The target was a glycosyltransferase family 2 protein from Halobacteria.

Target sequence: MTEITVVIPTTSEDVLTRESVPDGVPIAIARGGTLNEARNAGVDAAPTERVLLLDDDIRFSEDFFWSVVDEIEDHTLVGMCDWNYDLVAGRLMGFTKRTWREVNGFDERLRSHMGDTDFALKCHKRGFNIERIPKTEIHHDGPPGAIERTDAWDHAWRGLYLAGKHPRYAPRLFRGMVEPVLNESD

Starting binder sequence: SEQEEAVKNFKKVLAALPPDEELRKELVKFMKKFTKKDNFSPELVKELEEFEKETLEEYKASQ

Predicted starting complex, target first:
């Protein structure tokens, strides 16, 4: 059996994603603090080197689960395609604790959004492999992502922070964070 | 403050952009809309506008 720990950062008592995780796979429910604090605490506590970080409101097949786990290795970030940055979204991210330590984990100054983007940029900067999984492989039971409707300005604040943190990636970040804002009337 | 940090980060973005007039114009347009949306102080807006002008002059001098 491949050693893997699933980490689910959540404040909910109702964790839908548990239903898709195969029997026998340890699941760590990471509570407390902000999203990125919970991610780091959960990864740090995981008993295995391979970690699969999952949102609490997704569904997927068992065959898909194991196909993702098989791609997890040092210096490879596996993740669901994101929407705006040609990187990965935190809905699903697989990596080793070694990789996570080498990039200094998730940035806890990011209270909610863009921790996944920051993590992926740090991996990209080091030349690590980024394996992007089509969004269609993962069924999401919740509302659409924040950047699509209600939080364009909040997302822009976080993107600006990241563009300042990662000047090398400013053109990519600028394009991804500002189009919704510039296209908004008034 | 968050507004002071935003100005600092806008400066970093301005300094990091490649020499591309269209991309620069879009950043300036975004900066103006962003600072107006959140009611930045006139002093912070002036600081940012002065930095933007300085970087534009440097870009033109390098052509």
């Amino acid at each position: 059996m491949t050693e893997i720990t699933v980490v689910i950062p959540t404040t909910s008592e109702d964790v839908l994603t548990r239903e898709s995780v195969p029997d026998g796979v340890p699941i760590a429910i990471a509570r407390g603090g902000t999203l990125n604090e919970a991610r780091n605490a959960g990864v740090d506590a995981a008993p295995t080197e391979r970690v699969l970080l999952l949102d609490d409101d997704i569904r997927f097949s068992e065959d898909f689960f194991w196909s993702v786990v098989d791609e997890i290795e040092d210096h490879t970030l596996v993740g669901m395609c994101d929407w705006n940055y040609d990187l990965v979204a935190g809905r699903l991210m697989g990596f080793t604790k070694r990789t996570w330590r080498e990039v200094n984990g998730f940035d806890e100054r990011l209270r909610s959004h863009m921790g996944d983007t920051d993590f992926a940029l740090k991996c990209h900067k080091r030349g690590f492999n980024i394996e992007r999984i089509p969004k269609t492989e993962i069924h999401h039971d919740g509302p659409p992502g924040a950047i699509e409707r209600t939080d364009a300005w909040d997302h822009a604040w976080r993107g600006l922070y990241l563009a300042g943190k990662h000047p090398r990636y400013a053109p990519r970040l600028f394009r991804g964070m500002v189009e919704p804002v510039l296209n908004e009337s008034d | 403050s968050e507004q002071e940090e935003a100005v600092k980060n806008f400066k970093k973005v301005l300094a990091a952009l490649p020499p591309d007039e269209e991309l620069r114009k879009e950043l300036v347009k975004f900066m103006k809309k962003f600072t107006k949306k959140d009611n930045f102080s006139p002093e912070l807006v002036k600081e940012l506008e002065e930095f933007e002008k300085e970087t534009l002059e440097e870009y033109k001098a390098s052509q």

All structures and binding effects here were model predictions, and experiments might show something different.

With lysine in place of the binder's Ala16, alanine in place of Glu26 and glycine in place of Phe30, predicted binding was worse. The variant could not be placed reliably on the target. In the parent sequence, Ala16 had touched target Pro167, Glu26 target Phe174, and Phe30 target Ala156, Phe174, Val178 and Val181. Glycine would strip away that hydrophobic packing and might loosen the second helix, but no edit could be blamed individually.

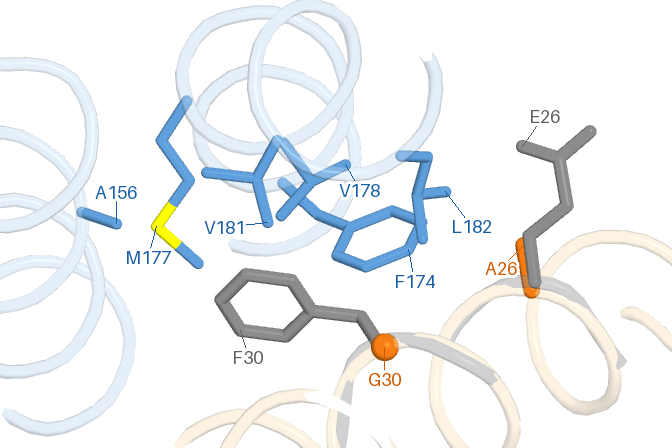
Glycine in place of Phe30 and alanine in place of Glu26, overlaid on the parent pose near target Phe174, Val178 and Val181, with old side chains gray, new ones orange and target residues blue. The close-ups each come from a single predicted structure, whose polar contacts are dashed; a bond that most other predictions lack is treated as absent in the text.

Once serine was introduced in place of Gln3, isoleucine in place of Leu27 and methionine in place of Phe30, the modelled interaction weakened. Again no dependable pose emerged. Gln3 had only grazed target Trp157, whereas Leu27 and Phe30 had both rested on target Phe174. Reshaping that pair seemed the likelier cause, though the edits were not separated.

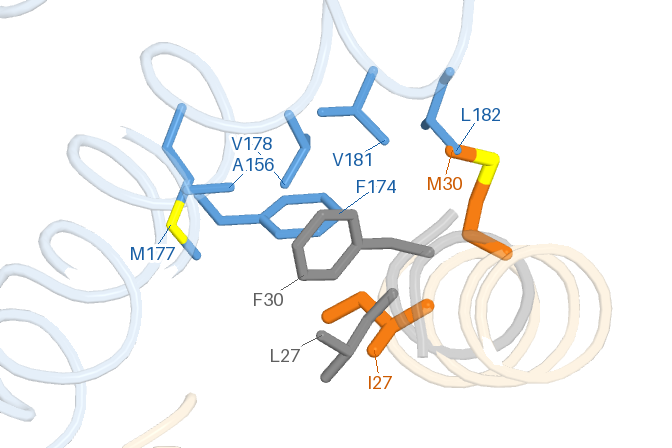
Methionine in place of Phe30 and isoleucine in place of Leu27, overlaid on the parent pose near target Phe174, Met177 and Val178.

Tyrosine in place of Glu26, on its own, disfavored binding in the prediction. The glutamate had lain against target Phe174. A rigid ring may have fitted poorly there, but the variant's pose was too uncertain to tell.

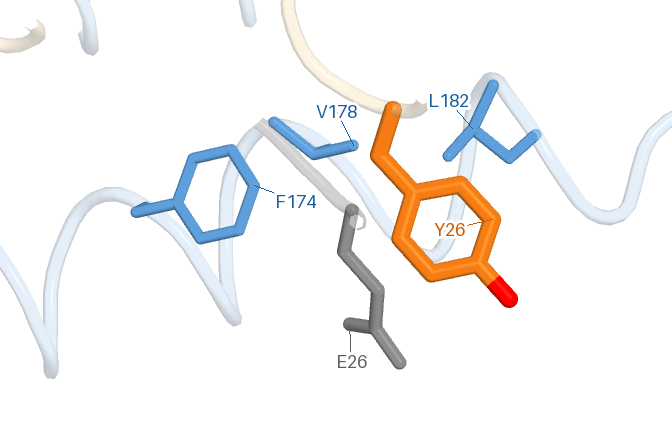
Tyrosine in place of Glu26, with target Phe174, Val178 and Leu182.

A variant with tyrosine in place of Leu14, leucine in place of Pro18 and asparagine in place of Asp38 was predicted to far outperform the parent sequence. Neither Tyr14 nor Leu18 held a steady target contact, although Pro18 had touched target Pro171. Asn38 kept the aspartate's hydrogen bond and packing with target Trp157, without the charge. Binder Leu17 gained target Ala170, while binder Phe30 lost target Phe174. These shifts did not explain so large a gain or single out an edit. All three edits were carried forward.

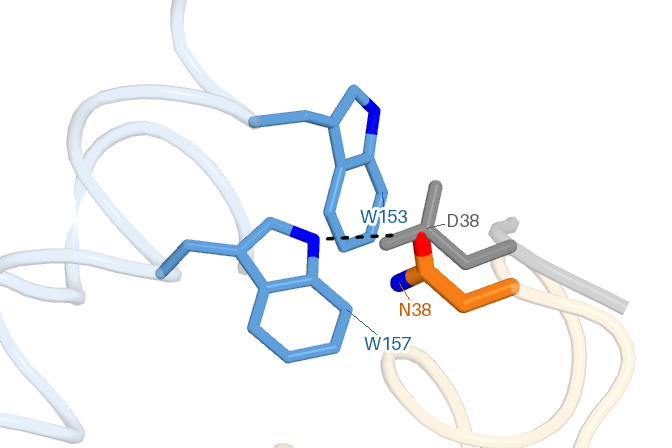
Asparagine in place of Asp38, beside target Trp153 and Trp157.

Tryptophan in place of Phe34 sharply weakened predicted affinity. The phenylalanine, on the second helix, had nestled among target Trp153, Ala156, Trp157 and Leu160. Tryptophan no longer reached Ala156, and hydrogen bonds from binder Asn38 to target Trp157 and from binder Lys33 to the target Val181 backbone disappeared. The larger ring probably pushed its neighbours out of position.

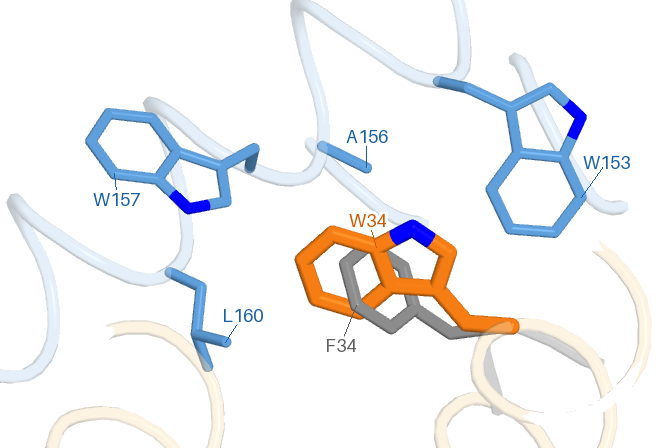
Tryptophan in place of Phe34, among target Trp153, Ala156, Trp157 and Leu160.

The variant with glutamine in place of Phe10, modelled with the target, appeared to be a much weaker binder. Phe10 had packed from the first helix onto target Leu160, which glutamine only brushed, and binder Phe34 lost Leu160 too. A polar amide was presumably a poor partner for this hydrophobic cluster.

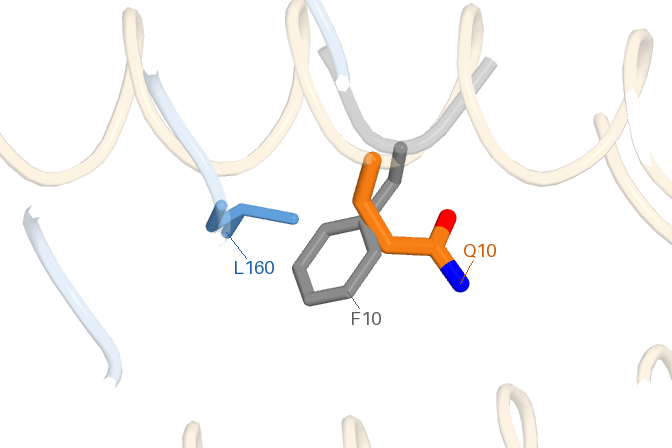
Glutamine in place of Phe10, next to target Leu160.

With tyrosine in place of Leu27, predicted binding was better. Both side chains met target Phe174, but tyrosine offered an aromatic face, which may have suited that ring. Binder Phe30 regained Phe174 as binder Leu23 and Glu26 drew away from it, and binder Asp20 formed a salt bridge with target Arg175. This variant became the parent sequence.

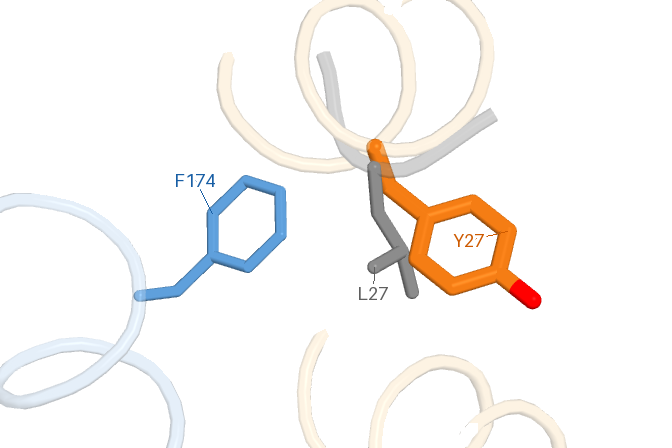
Tyrosine in place of Leu27, beside target Phe174.

Once glutamine was introduced in place of Glu26, the modelled interaction persisted largely unaltered. The glutamate had been skimming target Phe174 and Leu182, and glutamine settled on Leu182. Removing the charge while keeping a polar tip apparently offered little, and the edit was not kept.

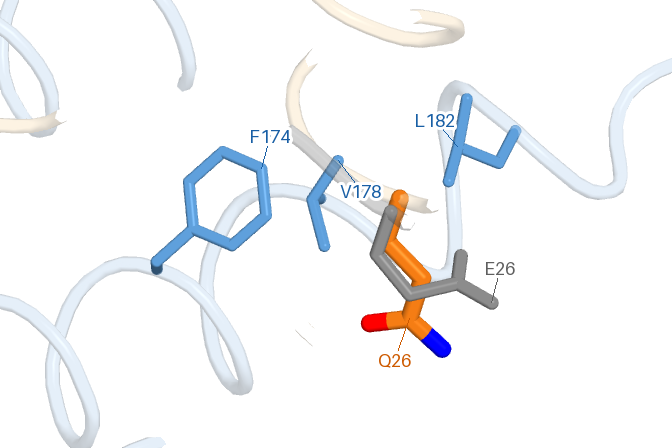
Glutamine in place of Glu26, near target Phe174, Val178 and Leu182.

Methionine in place of Phe10, leucine in place of Phe34 and lysine in place of Asn38 together strongly disfavored predicted binding. Met10 still met target Leu160, but Leu34 kept only target Trp153. Lys38 traded the hydrogen bond to target Trp157 for a salt bridge with target Asp154, and the bridge from binder Asp20 to target Arg175 was lost. Thinner packing at position 34 was a plausible cause, though not an isolated one.

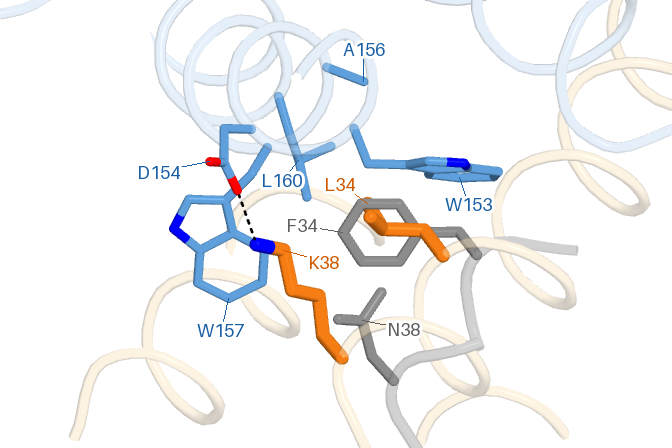
Leucine in place of Phe34 and lysine in place of Asn38, with target Trp153, Asp154, Trp157 and Leu160.

With proline in place of Glu2, the binder was computed to fall far short of the parent sequence. Glu2, at the start of the first helix, had lain against target Trp157, and proline scarcely reached it. The long glutamate side chain may have helped cover that ring, though this small change in contact hardly accounted for the size of the drop.

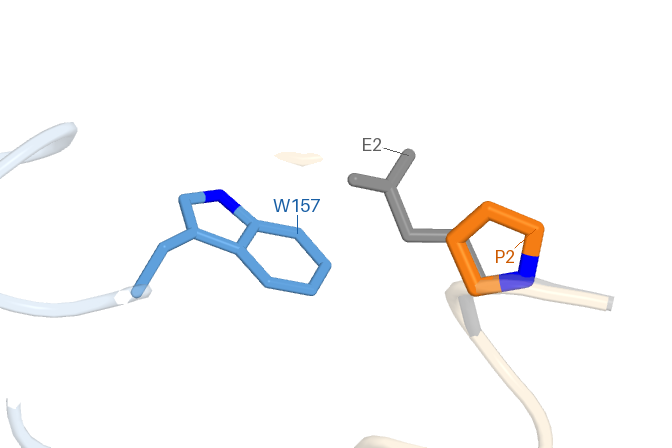
Proline in place of Glu2, near target Trp157.

Aspartate in place of Ala6, valine in place of Ala16 and glutamine in place of Glu26 greatly reduced predicted affinity. Ala6 had packed on target Trp157. Asp6 hydrogen-bonded to it instead and pressed against target Leu160, while binder Glu2 lost Trp157. Val16 kept target Pro167, and Gln26 again met target Leu182. Since Gln26 alone had been neutral, suspicion fell on the other edits, particularly the charge placed against a hydrophobic surface.

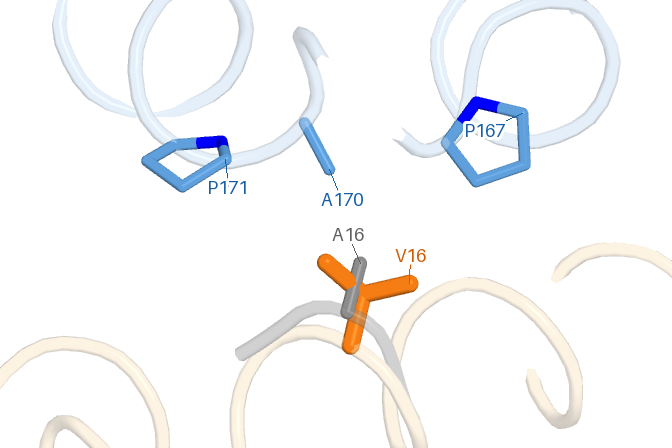
Valine in place of Ala16, near target Pro167, Ala170 and Pro171.

The variant with isoleucine in place of Phe34 was, in the model, a far weaker binder. Isoleucine kept target Trp153 and picked up Val181, but gave up Ala156, Trp157 and Leu160. Binder Asn38 also lost its hydrogen bond to target Trp157. A short, branched side chain seemingly could not span the pocket as the flat ring had.

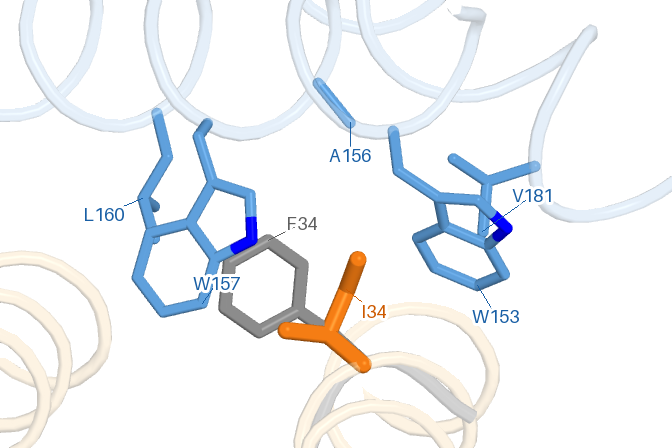
Isoleucine in place of Phe34, among target Trp153, Ala156, Trp157, Leu160 and Val181.

With tyrosine in place of Phe34, predicted binding was much worse. Only a hydroxyl had been added, yet no trustworthy pose was found. The pocket around target Ala156 and Leu160 may have had neither room nor a hydrogen-bond partner for it.

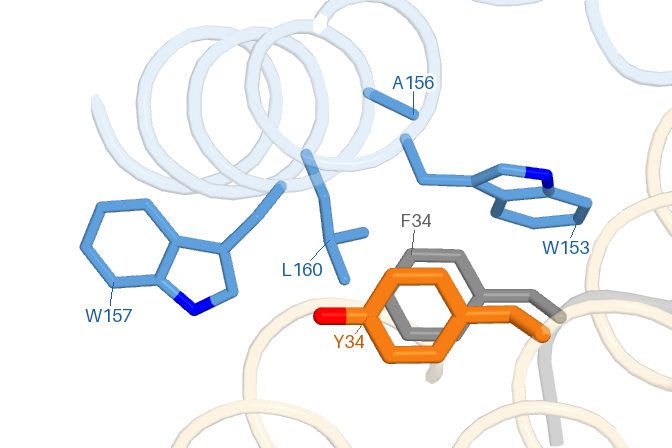
Tyrosine in place of Phe34, with target Trp153, Ala156, Trp157 and Leu160.

Once leucine was introduced in place of Lys33, the computed interaction stayed about the same. Lysine had packed on target Trp153, hydrogen-bonded to the backbone of target Val181 and Glu184, and formed a salt bridge with target Asp186. Leucine simply packed on Trp153 and Ser185. The polar links near the target's chain end therefore seemed replaceable, perhaps because water competed for them. The parent sequence kept Lys33.

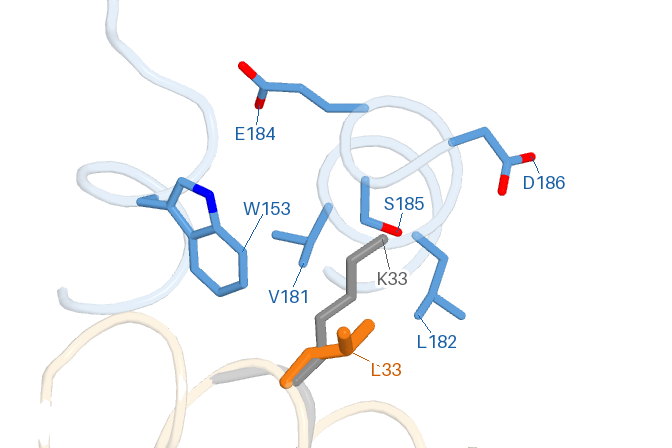
Leucine in place of Lys33, near target Trp153, Val181, Glu184, Ser185 and Asp186.

Leucine in place of Glu26 favored binding in the prediction. Where glutamate had made only glancing contact, leucine packed against target Phe174, Arg175, Val178 and Leu182. Binder Val13 also reached target Phe174, although the salt bridge from binder Asp20 to target Arg175 was lost. Given the tyrosine and glutamine results, this patch appeared to prefer a medium-sized nonpolar side chain. The edit was carried forward.

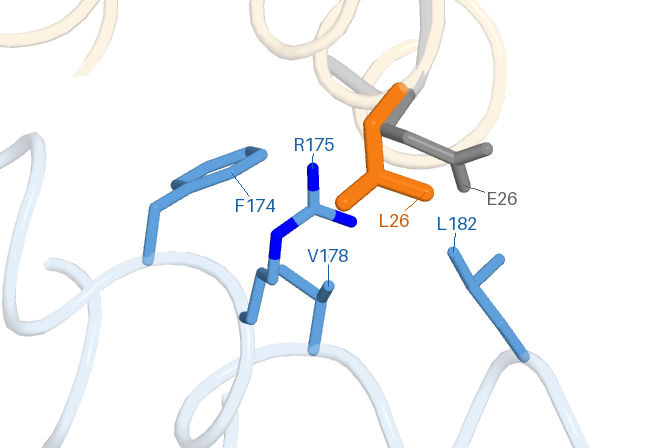
Leucine in place of Glu26, with target Phe174, Arg175, Val178 and Leu182.

With aspartate in place of Leu17, the binder was predicted to perform far below the parent sequence. Leu17, late in the first helix, had by then been packing on target Pro171 and Phe174. Aspartate only grazed target Ala170 and Pro171, and binder Leu26 lost target Phe174 and Arg175. New hydrogen bonds from binder Lys12 and Lys33 to the target backbone did not compensate, probably because the charge disrupted the hydrophobic cluster.

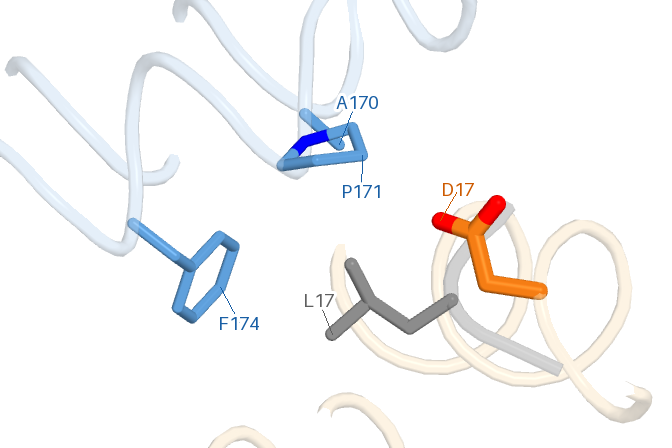
Aspartate in place of Leu17, near target Ala170, Pro171 and Phe174.

Lysine in place of Ala16, this time alone, left predicted affinity essentially unchanged. Lysine touched target Pro167 as alanine had, presumably with its charged tip free in solvent, and binder Val13 gained target Ala170. This suggested that the first variant had suffered from its edits at positions 26 and 30. Ala16 was retained.

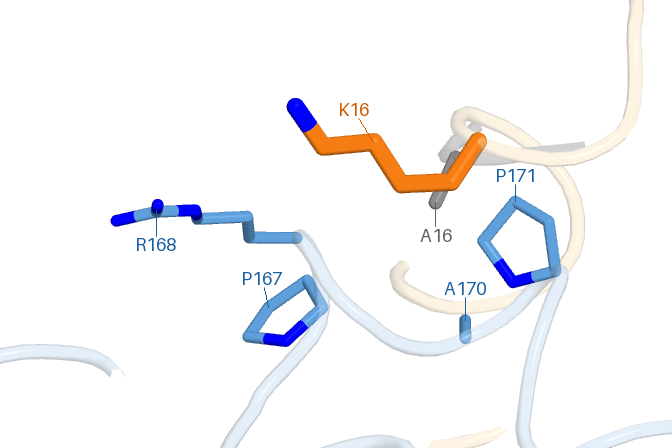
Lysine in place of Ala16, near target Pro167, Arg168, Ala170 and Pro171.

The best design carried Tyr14, Leu18, Leu26, Tyr27 and Asn38. It was predicted to bind far better than the starting binder, with a confidently modelled interface.

Final binder sequence: SEQEEAVKNFKKVYAALLPDEELRKLYVKFMKKFTKKNNFSPELVKELEEFEKETLEEYKASQ

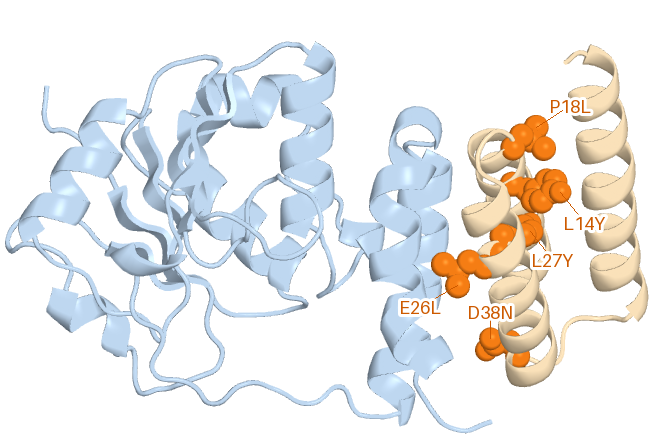
The final complex, with the target pale blue, the binder pale orange and side chains that differ from the start as orange spheres.

Overall, the predictions favored two binder helices covering a largely hydrophobic target surface. Around target Trp153, Ala156, Trp157 and Leu160, they favored phenylalanine at binder positions 10 and 34, supported by Glu2, a small Ala6 and a hydrogen bond from Asn38. Around target Pro171, Phe174 and Val178, they favored leucine at binder positions 17 and 26 and tyrosine at 27. Binder Phe30 lay between these patches, though it was never edited alone, and Tyr14, Leu18 and Asn38 helped only as a tested set. Binder positions 16 and 33 tolerated lysine and leucine, respectively.

The predictions disfavored larger, smaller or hydroxylated replacements for binder Phe34, glutamine at 10, aspartate at 17, proline at 2 and tyrosine at 26. Close nonpolar packing generally seemed to matter more to this target than added salt bridges or hydrogen bonds.